The binder covers a mixed surface on bacterial holo-[acyl-carrier-protein] synthase, where helices, a strand and loops place hydrophobic side chains among basic and acidic ones. The binder itself is a helical miniprotein of 89 residues.

Target sequence: MIVGLGTDIVEVERIRRLVRSEAFLRKVFTEGERRYCDGKADPALSYAARFAAKEAVAKALGTGFGEHCALLDVEVVRSESGVPGVALSGAAAGRAHVMGIADWLLSLSHTDGMAIATALAQSRTVS

Starting binder sequence: SSAALVARLFAKLEARLRSGELLTEEDDDNIALFIFFMQKYLNITPEEERRLEQLYEEFEEAKDRGDEERKREVIIRILELGREIMANQ

Backbone model:
């Protein structure tokens, strides 16, 4: 059952100027996310998509960012096949547990100027 | 909500200024984040957007020069504009 839905759009150029700061990167993005994005031809596109993904997840949790969901609590991960997914920690994991969330679906897309993410939270099917 | 994140970051930065302590690199990054969050989460006018971008540029110039007194002056103006924007929501 779908129990949460969030989407977000962010301007790539706003992210591009922020990611010049190593301290900002460490405050917003996990080490795994930074390794992935820094390996891309234009890291700002990948960082923007991941920021949009974190926001989309926070919206799907119904919290936004704050006491119940920190930016670093949400990690965009990838399977071996390259499919993006969501890993939660900290307060965000606790919120997801209370909501009965078992799985996440995540979709990312971008143009040169805009990045978009959609996150779906699914509960366990009870049988 | 994410709008509440703007208010919390504002309070943190205001407390840092009131402490009288030298501003750290973390404080500088939090100013940049504060401007981005206002642009992202608050309803701001085109004029407010232009003023925020101008203040951000002035902040970056002062930071690049190592002009801590000027940087502090610009941060105060950023927080004053932020307070006005939040009050008008």
């Amino acid at each position: 059952m779908i129990v949460g839905l969030g989407t977000d759009i962010v301007e790539v150029e706003r992210i591009r100027r922020l990611v010049r700061s190593e301290a900002f990167l460490r405050k917003v993005f996990t080490e795994g996310e930074r390794r992935y994005c820094d390996g891309k031809a234009d890291p700002a596109l990948s960082y923007a998509a991941r920021f949009a993904a974190k926001e989309a997840v926070a919206k799907a949790l119904g919290t936004g960012f704050g006491e119940h969901c920190a930016l670093l609590d949400v990690e965009v991960v990838r399977s071996e096949s390259g499919v993006p997914g969501v890993a939660l920690s900290g307060a965000a994991a606790g919120r997801a547990h209370v909501m009965g969330i078992a799985d996440w679906l995540l979709s990312l897309s971008h143009t040169d100027g805009m990045a978009i993410a959609t996150a779906l939270a699914q509960s366990r099917t009870v049988s | 909500s994410s709008a509440a994140l703007v208010a919390r970051l504002f309070a943190k930065l205001e407390a840092r200024l009131r402490s009288g302590e030298l501003l750290t690199e973390e404080d500088d990054d939090n100013i940049a984040l504060f401007i981005f969050f206002m642009q992202k989460y608050l309803n701001i006018t085109p004029e407010e957007e232009r003023r925020l971008e101008q203040l951000y540029e002035e902040f970056e110039e002062a930071k690049d020069r190592g002009d801590e007194e000027r940087k502090r002056e610009v941060i105060i103006r950023i927080l004053e504009l932020g307070r006005e924007i939040m009050a008008n929501q």

All structures and changes in binding described here are predicted, not measured. Substitutions are always in the binder, and each mutant is made from and compared with the current lead, initially the starting design.

Would the binder bind better or worse after Y41L+Y56F? Far worse, the prediction says. In the lead, Y41 on helix 2 lies against target E55 and hydrogen-bonds to it, while Y56 on helix 3 rests on target R17. The mutant cannot be placed reliably on the target, so its contacts offer no explanation, and neither substitution can be singled out.

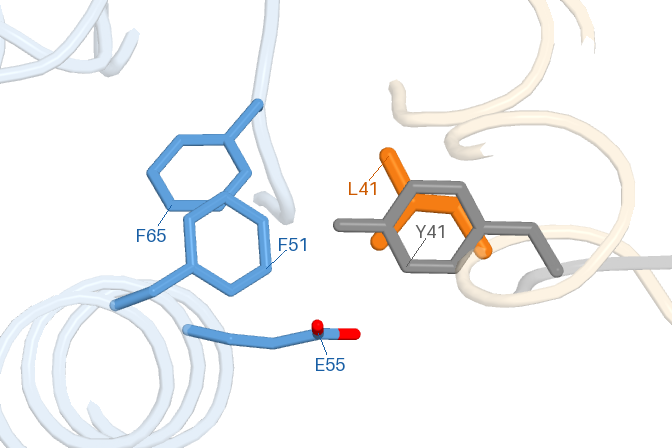
Y41L is shown near target F51, E55 and F65, with the old side chain gray, the new one orange and target residues blue. Dashes in these pictures mark polar contacts in a single prediction; the description keeps to bonds found in a majority of the models.

Does the E60D variant weaken or strengthen the association with the target? It is predicted to strengthen it. E60 on helix 3 has no lasting target contact, and the shorter aspartate only grazes target R20. An acid suits that basic neighbor, but so faint a contact hardly explains the gain. This mutant becomes the current lead.

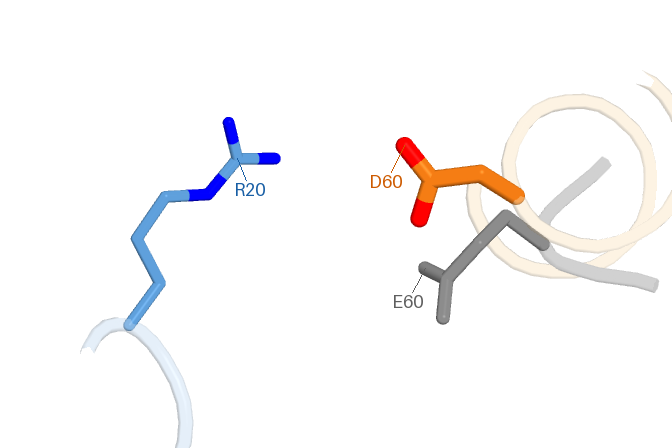
E60D is shown beside target R20.

Is S2D deleterious to binding? Yes, according to the prediction. S2 on helix 1 hydrogen-bonds to the backbone of target F65. Aspartate loses that bond and brings a negative charge close to target E55, so repulsion is a plausible cause.

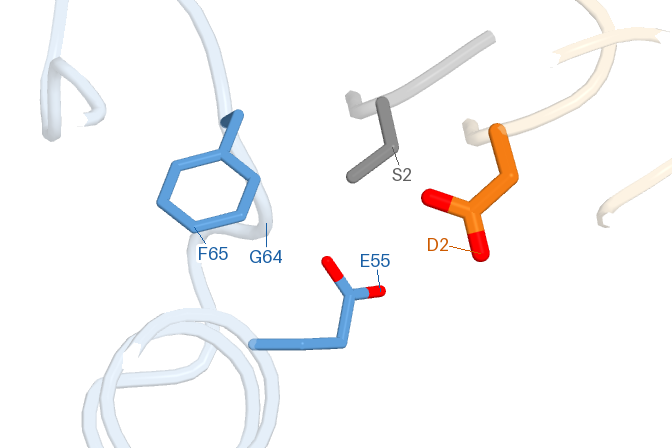
S2D is shown with target E55, G64 and F65.

Tell me whether Y41E affects how the binder binds the target. It seems to: predicted binding weakens. A ring that lies against target E55 and hydrogen-bonds to it gives way to a like charge. New contacts elsewhere, including binder F37 with target F51, apparently fail to compensate.

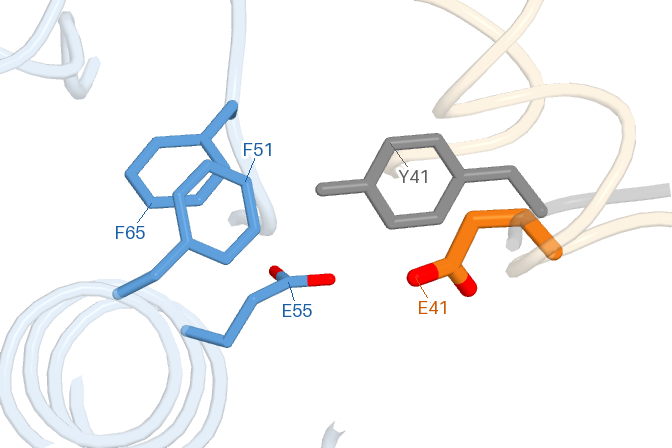
Y41E is shown with target F51, E55 and F65.

Is the S2D+Y41F variant expected to keep, gain or lose binding? It is likely to lose some. F41 lacks the hydrogen-bonding hydroxyl but still meets target E55 and also reaches F65. D2 keeps the backbone bond to target F65 this time, yet again sits near E55. Since S2D is unfavorable alone, that repulsion could account for the loss.

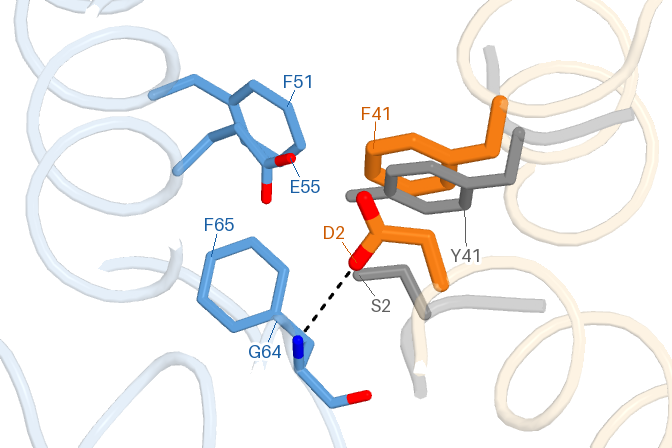
S2D+Y41F is shown with target F51, E55, G64 and F65.

Which describes D29A: better, worse or a tie? Better, as modelled. D29 on helix 2 touches and hydrogen-bonds to target S21. Alanine instead nestles against target A23 and F24, and binder Q39 gains a hydrogen bond to target R14. A small nonpolar group probably suits this hydrophobic spot better than a carboxylate. D29A joins the current lead.

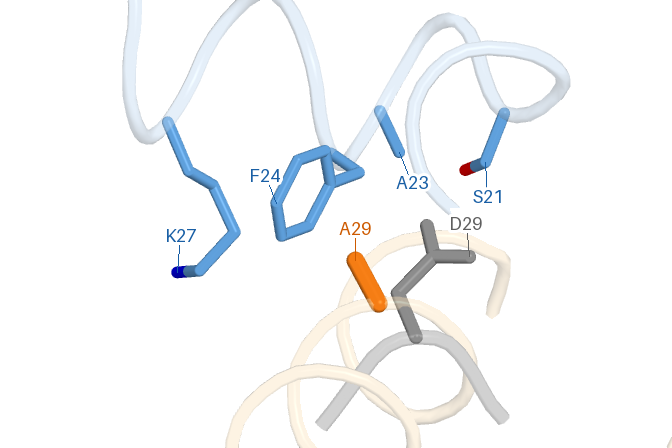
D29A is shown with target S21, A23, F24 and K27.

Would the binder bind better or worse after F36E+E53A? Much worse, by prediction. F36 on helix 2 fills a largely hydrophobic patch formed by target V10, R14, I15, L18 and F51. Glutamate keeps F51 and forms a salt bridge with R14, but leaves the rest and approaches acidic E55. On helix 3, A53 gives up the salt bridge to target R17, and binder Q39, K40 and Y41 also lose contacts. Putting a charge in the patch looks costly, though its share is not isolated.

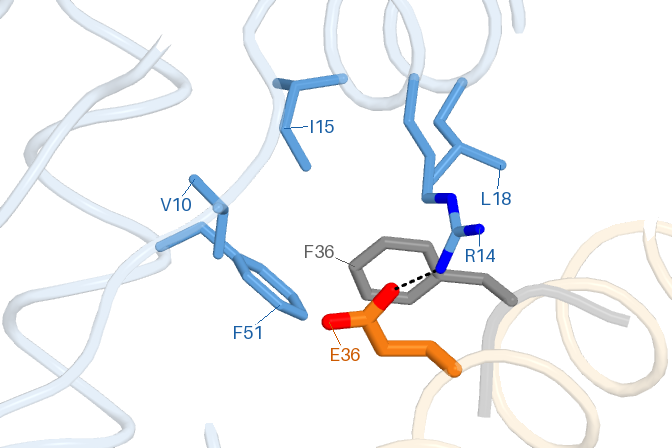
F36E is shown with target V10, R14, I15, L18 and F51.

Does L33F weaken or strengthen the association? It is computed to weaken it. L33 on helix 2 sits against target F24. Phenylalanine also reaches K27, V28 and L71, while binder S2 loses its bond to the target F65 backbone. The larger ring may shift the binder's seating, so wider contact need not mean a better fit.

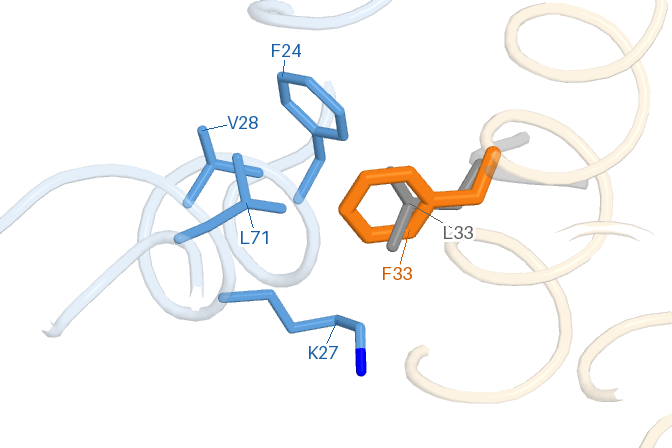
L33F is shown with target F24, K27, V28 and L71.

Is F37L+Y41F deleterious to binding? No, it is predicted to be about neutral. F37 on helix 2 brushes target F51 and L71, and leucine brushes only F51. F41 trades the hydrogen bond to target E55 for contact with F65, keeping its ring against E55. Other contacts come and go. The hydroxyl appears dispensable, at least in this pairing, and the lead is unchanged.

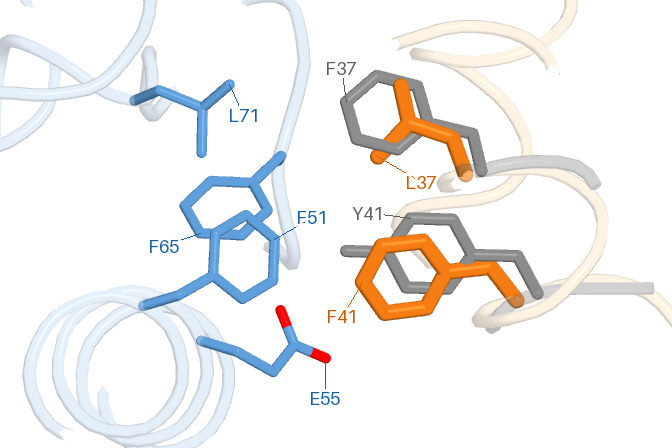
F37L+Y41F is shown with target F51, E55, F65 and L71.

Tell me whether N30Y affects binding. It seems to: predicted binding weakens sharply. N30 on helix 2 hydrogen-bonds to target K27, and tyrosine keeps such a bond while also leaning on the lysine. Binder A29 gains contact with K27, and S2 loses its bond to the target backbone. The ring may be too bulky here, but the contacts do not explain so large a drop.

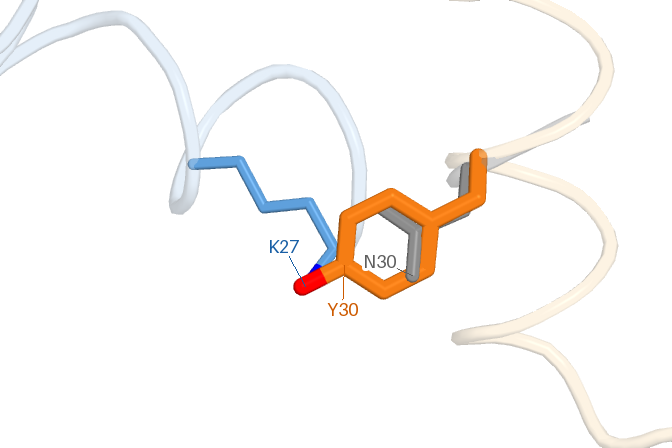
N30Y is shown beside target K27.

Is L5F+E26D expected to keep, gain or lose binding? It is likely to gain. On helix 1, F5 takes over leucine's contact with target F65, pairing aromatic rings. On helix 2, the shorter D26 preserves the salt bridge to target K27. Binder A29 and N30 settle against K27 and F37 against F51, although S2 loses its backbone bond and K40 leaves F51. The fit may be snugger, but neither substitution can claim the credit alone. Both enter the current lead.

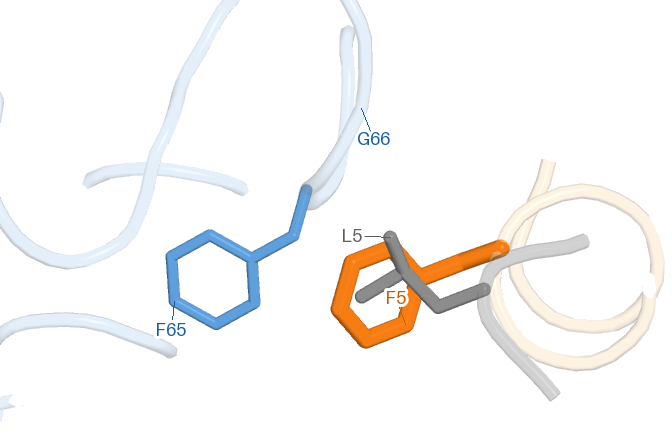
L5F is shown with target F65 and G66.

Which describes Y56N: better, worse or a tie? A tie, as modelled. The tyrosine rests on target R17, whereas asparagine scarcely reaches it. That ring contact seems to contribute little, and the lead keeps Y56.

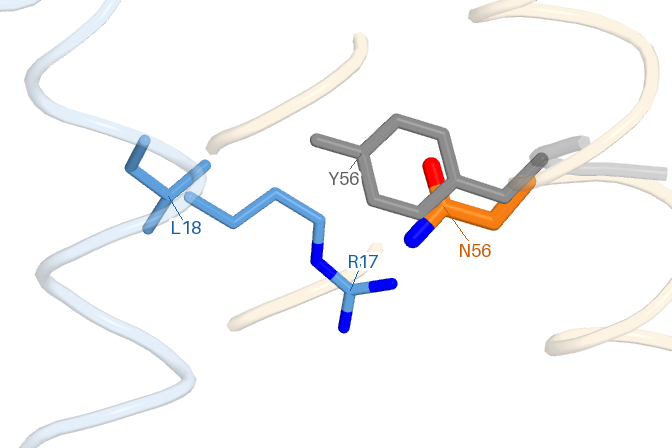
Y56N is shown with target R17 and L18.

Would the binder bind better or worse after F36Y? Neither; predicted binding is similar. Tyrosine stays against target R14, L18 and F51 but loses V10, I15 and a backbone hydrogen bond to R14. Binder K40 gains a salt bridge to target E55, and L33 reaches L71. The retained ring and these gains may offset the losses. F36 stays in the lead.

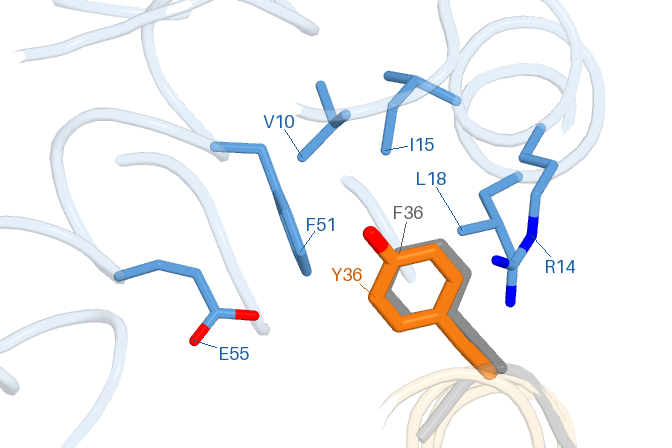
F36Y is shown with target V10, R14, I15, L18, F51 and E55.

Does E25I+F36L weaken or strengthen the association? It is predicted to weaken it. Position 25 on helix 2 only skims target A23 with either side chain. L36 keeps target L18 and F51 and adds F24, but gives up V10, R14 and I15. Leucine probably fills the patch less well than a ring, though E25I may also contribute.

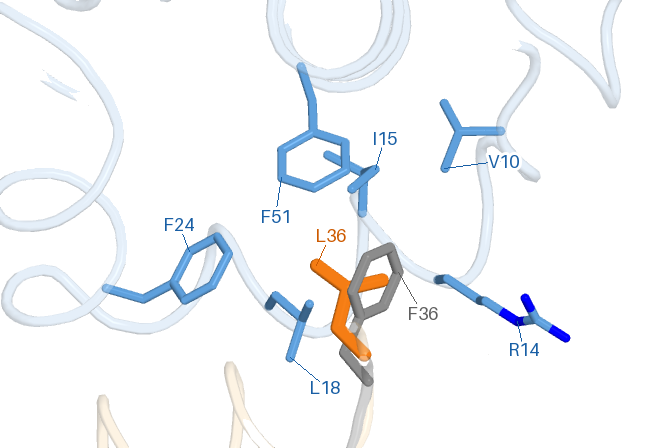
F36L is shown with target V10, R14, I15, L18, F24 and F51.

Is D26L+E53Q deleterious to binding? Yes, strongly so in the prediction. L26 merely grazes target A23 and K27, Q53 makes no lasting contact, and binder A29 parts from K27. The salt bridges to target K27 and R17 vanish with nothing in their place, which probably explains the drop, although the two losses cannot be separated.

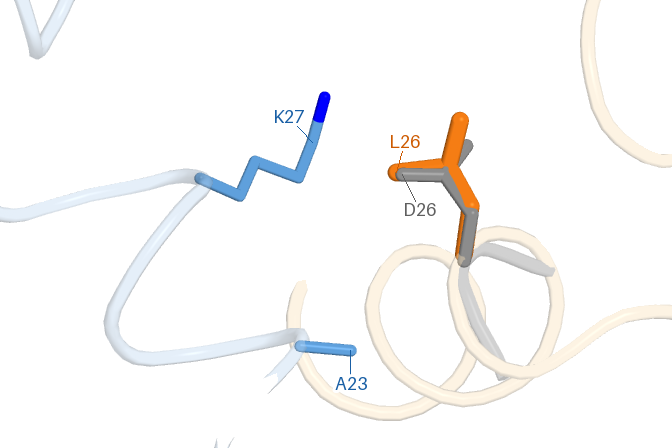
D26L is shown with target A23 and K27.

Tell me whether L33K+Q39A affects binding. It seems to: predicted binding falls steeply. L33 lies against target F24 and K27, while lysine keeps only F24 and brings a charge to a hydrophobic spot. Further along helix 2, Q39 touches and hydrogen-bonds to target R14, which alanine no longer holds. Either change could be responsible.

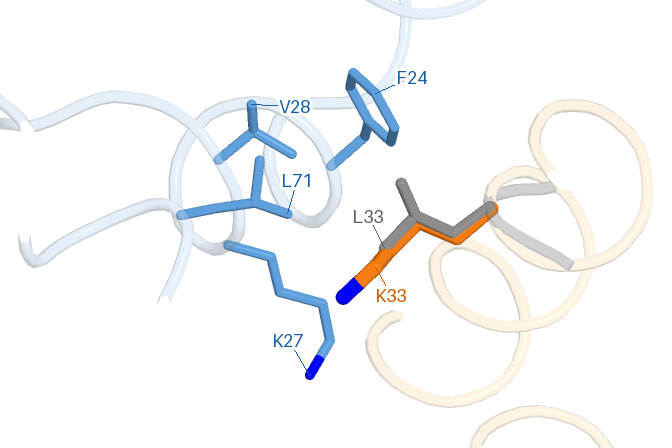
L33K is shown with target F24, K27, V28 and L71.

Is D26Q+Y41R expected to keep, gain or lose binding? It is likely to lose a great deal. Neutral Q26 hardly reaches target K27, and binder N30 loses its close fit there too. R41 replaces the ring contact and hydrogen bond with a salt bridge to target E55. That new charge pair apparently cannot make up for removing the acid, the ring or both.

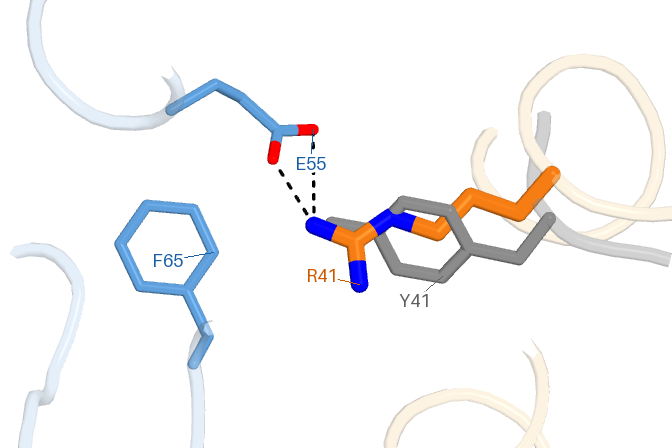
Y41R is shown with target E55 and F65.

Which describes E53W: better, worse or a tie? Better, as modelled. Tryptophan gives up the salt bridge to target R17 and spreads across R14, R17 and L18. Its broad ring can cover leucine and lie along arginine side chains, which probably outweighs the lost charge pair. It also seems to offset Y56 leaving target R17, Q39 losing its hydrogen bond to R14, and E49 nearing acidic target E11. This mutant becomes the current lead.

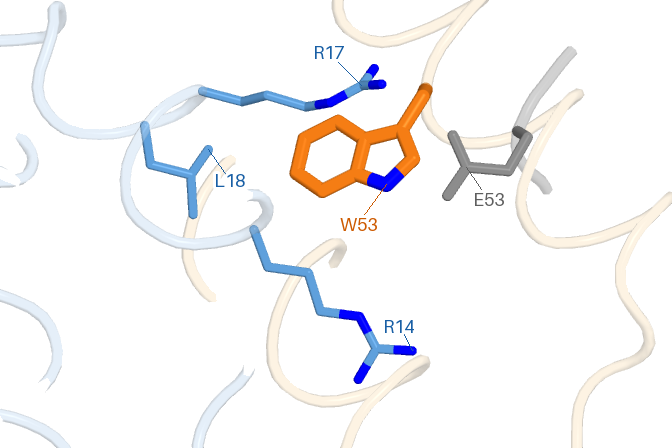
E53W is shown with target R14, R17 and L18.

That last lead is the best design overall. It carries L5F+E26D+D29A+E53W+E60D, has a confidently modelled interface, and is predicted to bind far better than the starting design.

Final binder sequence: SSAAFVARLFAKLEARLRSGELLTEDDDANIALFIFFMQKYLNITPEEERRLWQLYEEFDEAKDRGDEERKREVIIRILELGREIMANQ

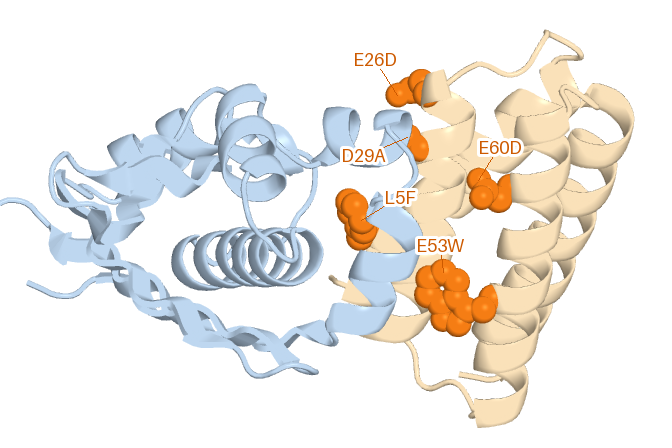
The final complex is shown with the target pale blue, the binder pale orange and side chains that differ from the start as orange spheres.

For this target, the predictions favor an interface centered on binder helix 2. They favor an aromatic ring at position 36, in the patch around target L18 and F51, and another at 41 against target E55, where the hydroxyl seems optional. Beside target A23, F24 and K27, they favor modest side chains: alanine at 29, asparagine at 30 and leucine at 33. An acid at 26 pairs with target K27, although its value is inferred only from double mutants. Binder Q39 against target R14 and K40 paired with target D8 complete this face, with neither tested alone.

On the flanking helices, the predictions favor tryptophan at 53 over target R14, R17 and L18, and aspartate at 60 near R20. Phenylalanine at 5 meets target F65 and is favored together with D26, while position 56 can do without its ring. Designs fare worse in prediction with acids near target E55, bulky rings at 30 or 33, or paired substitutions that put charge at 33 or 36 or remove salt bridges without supplying new contact.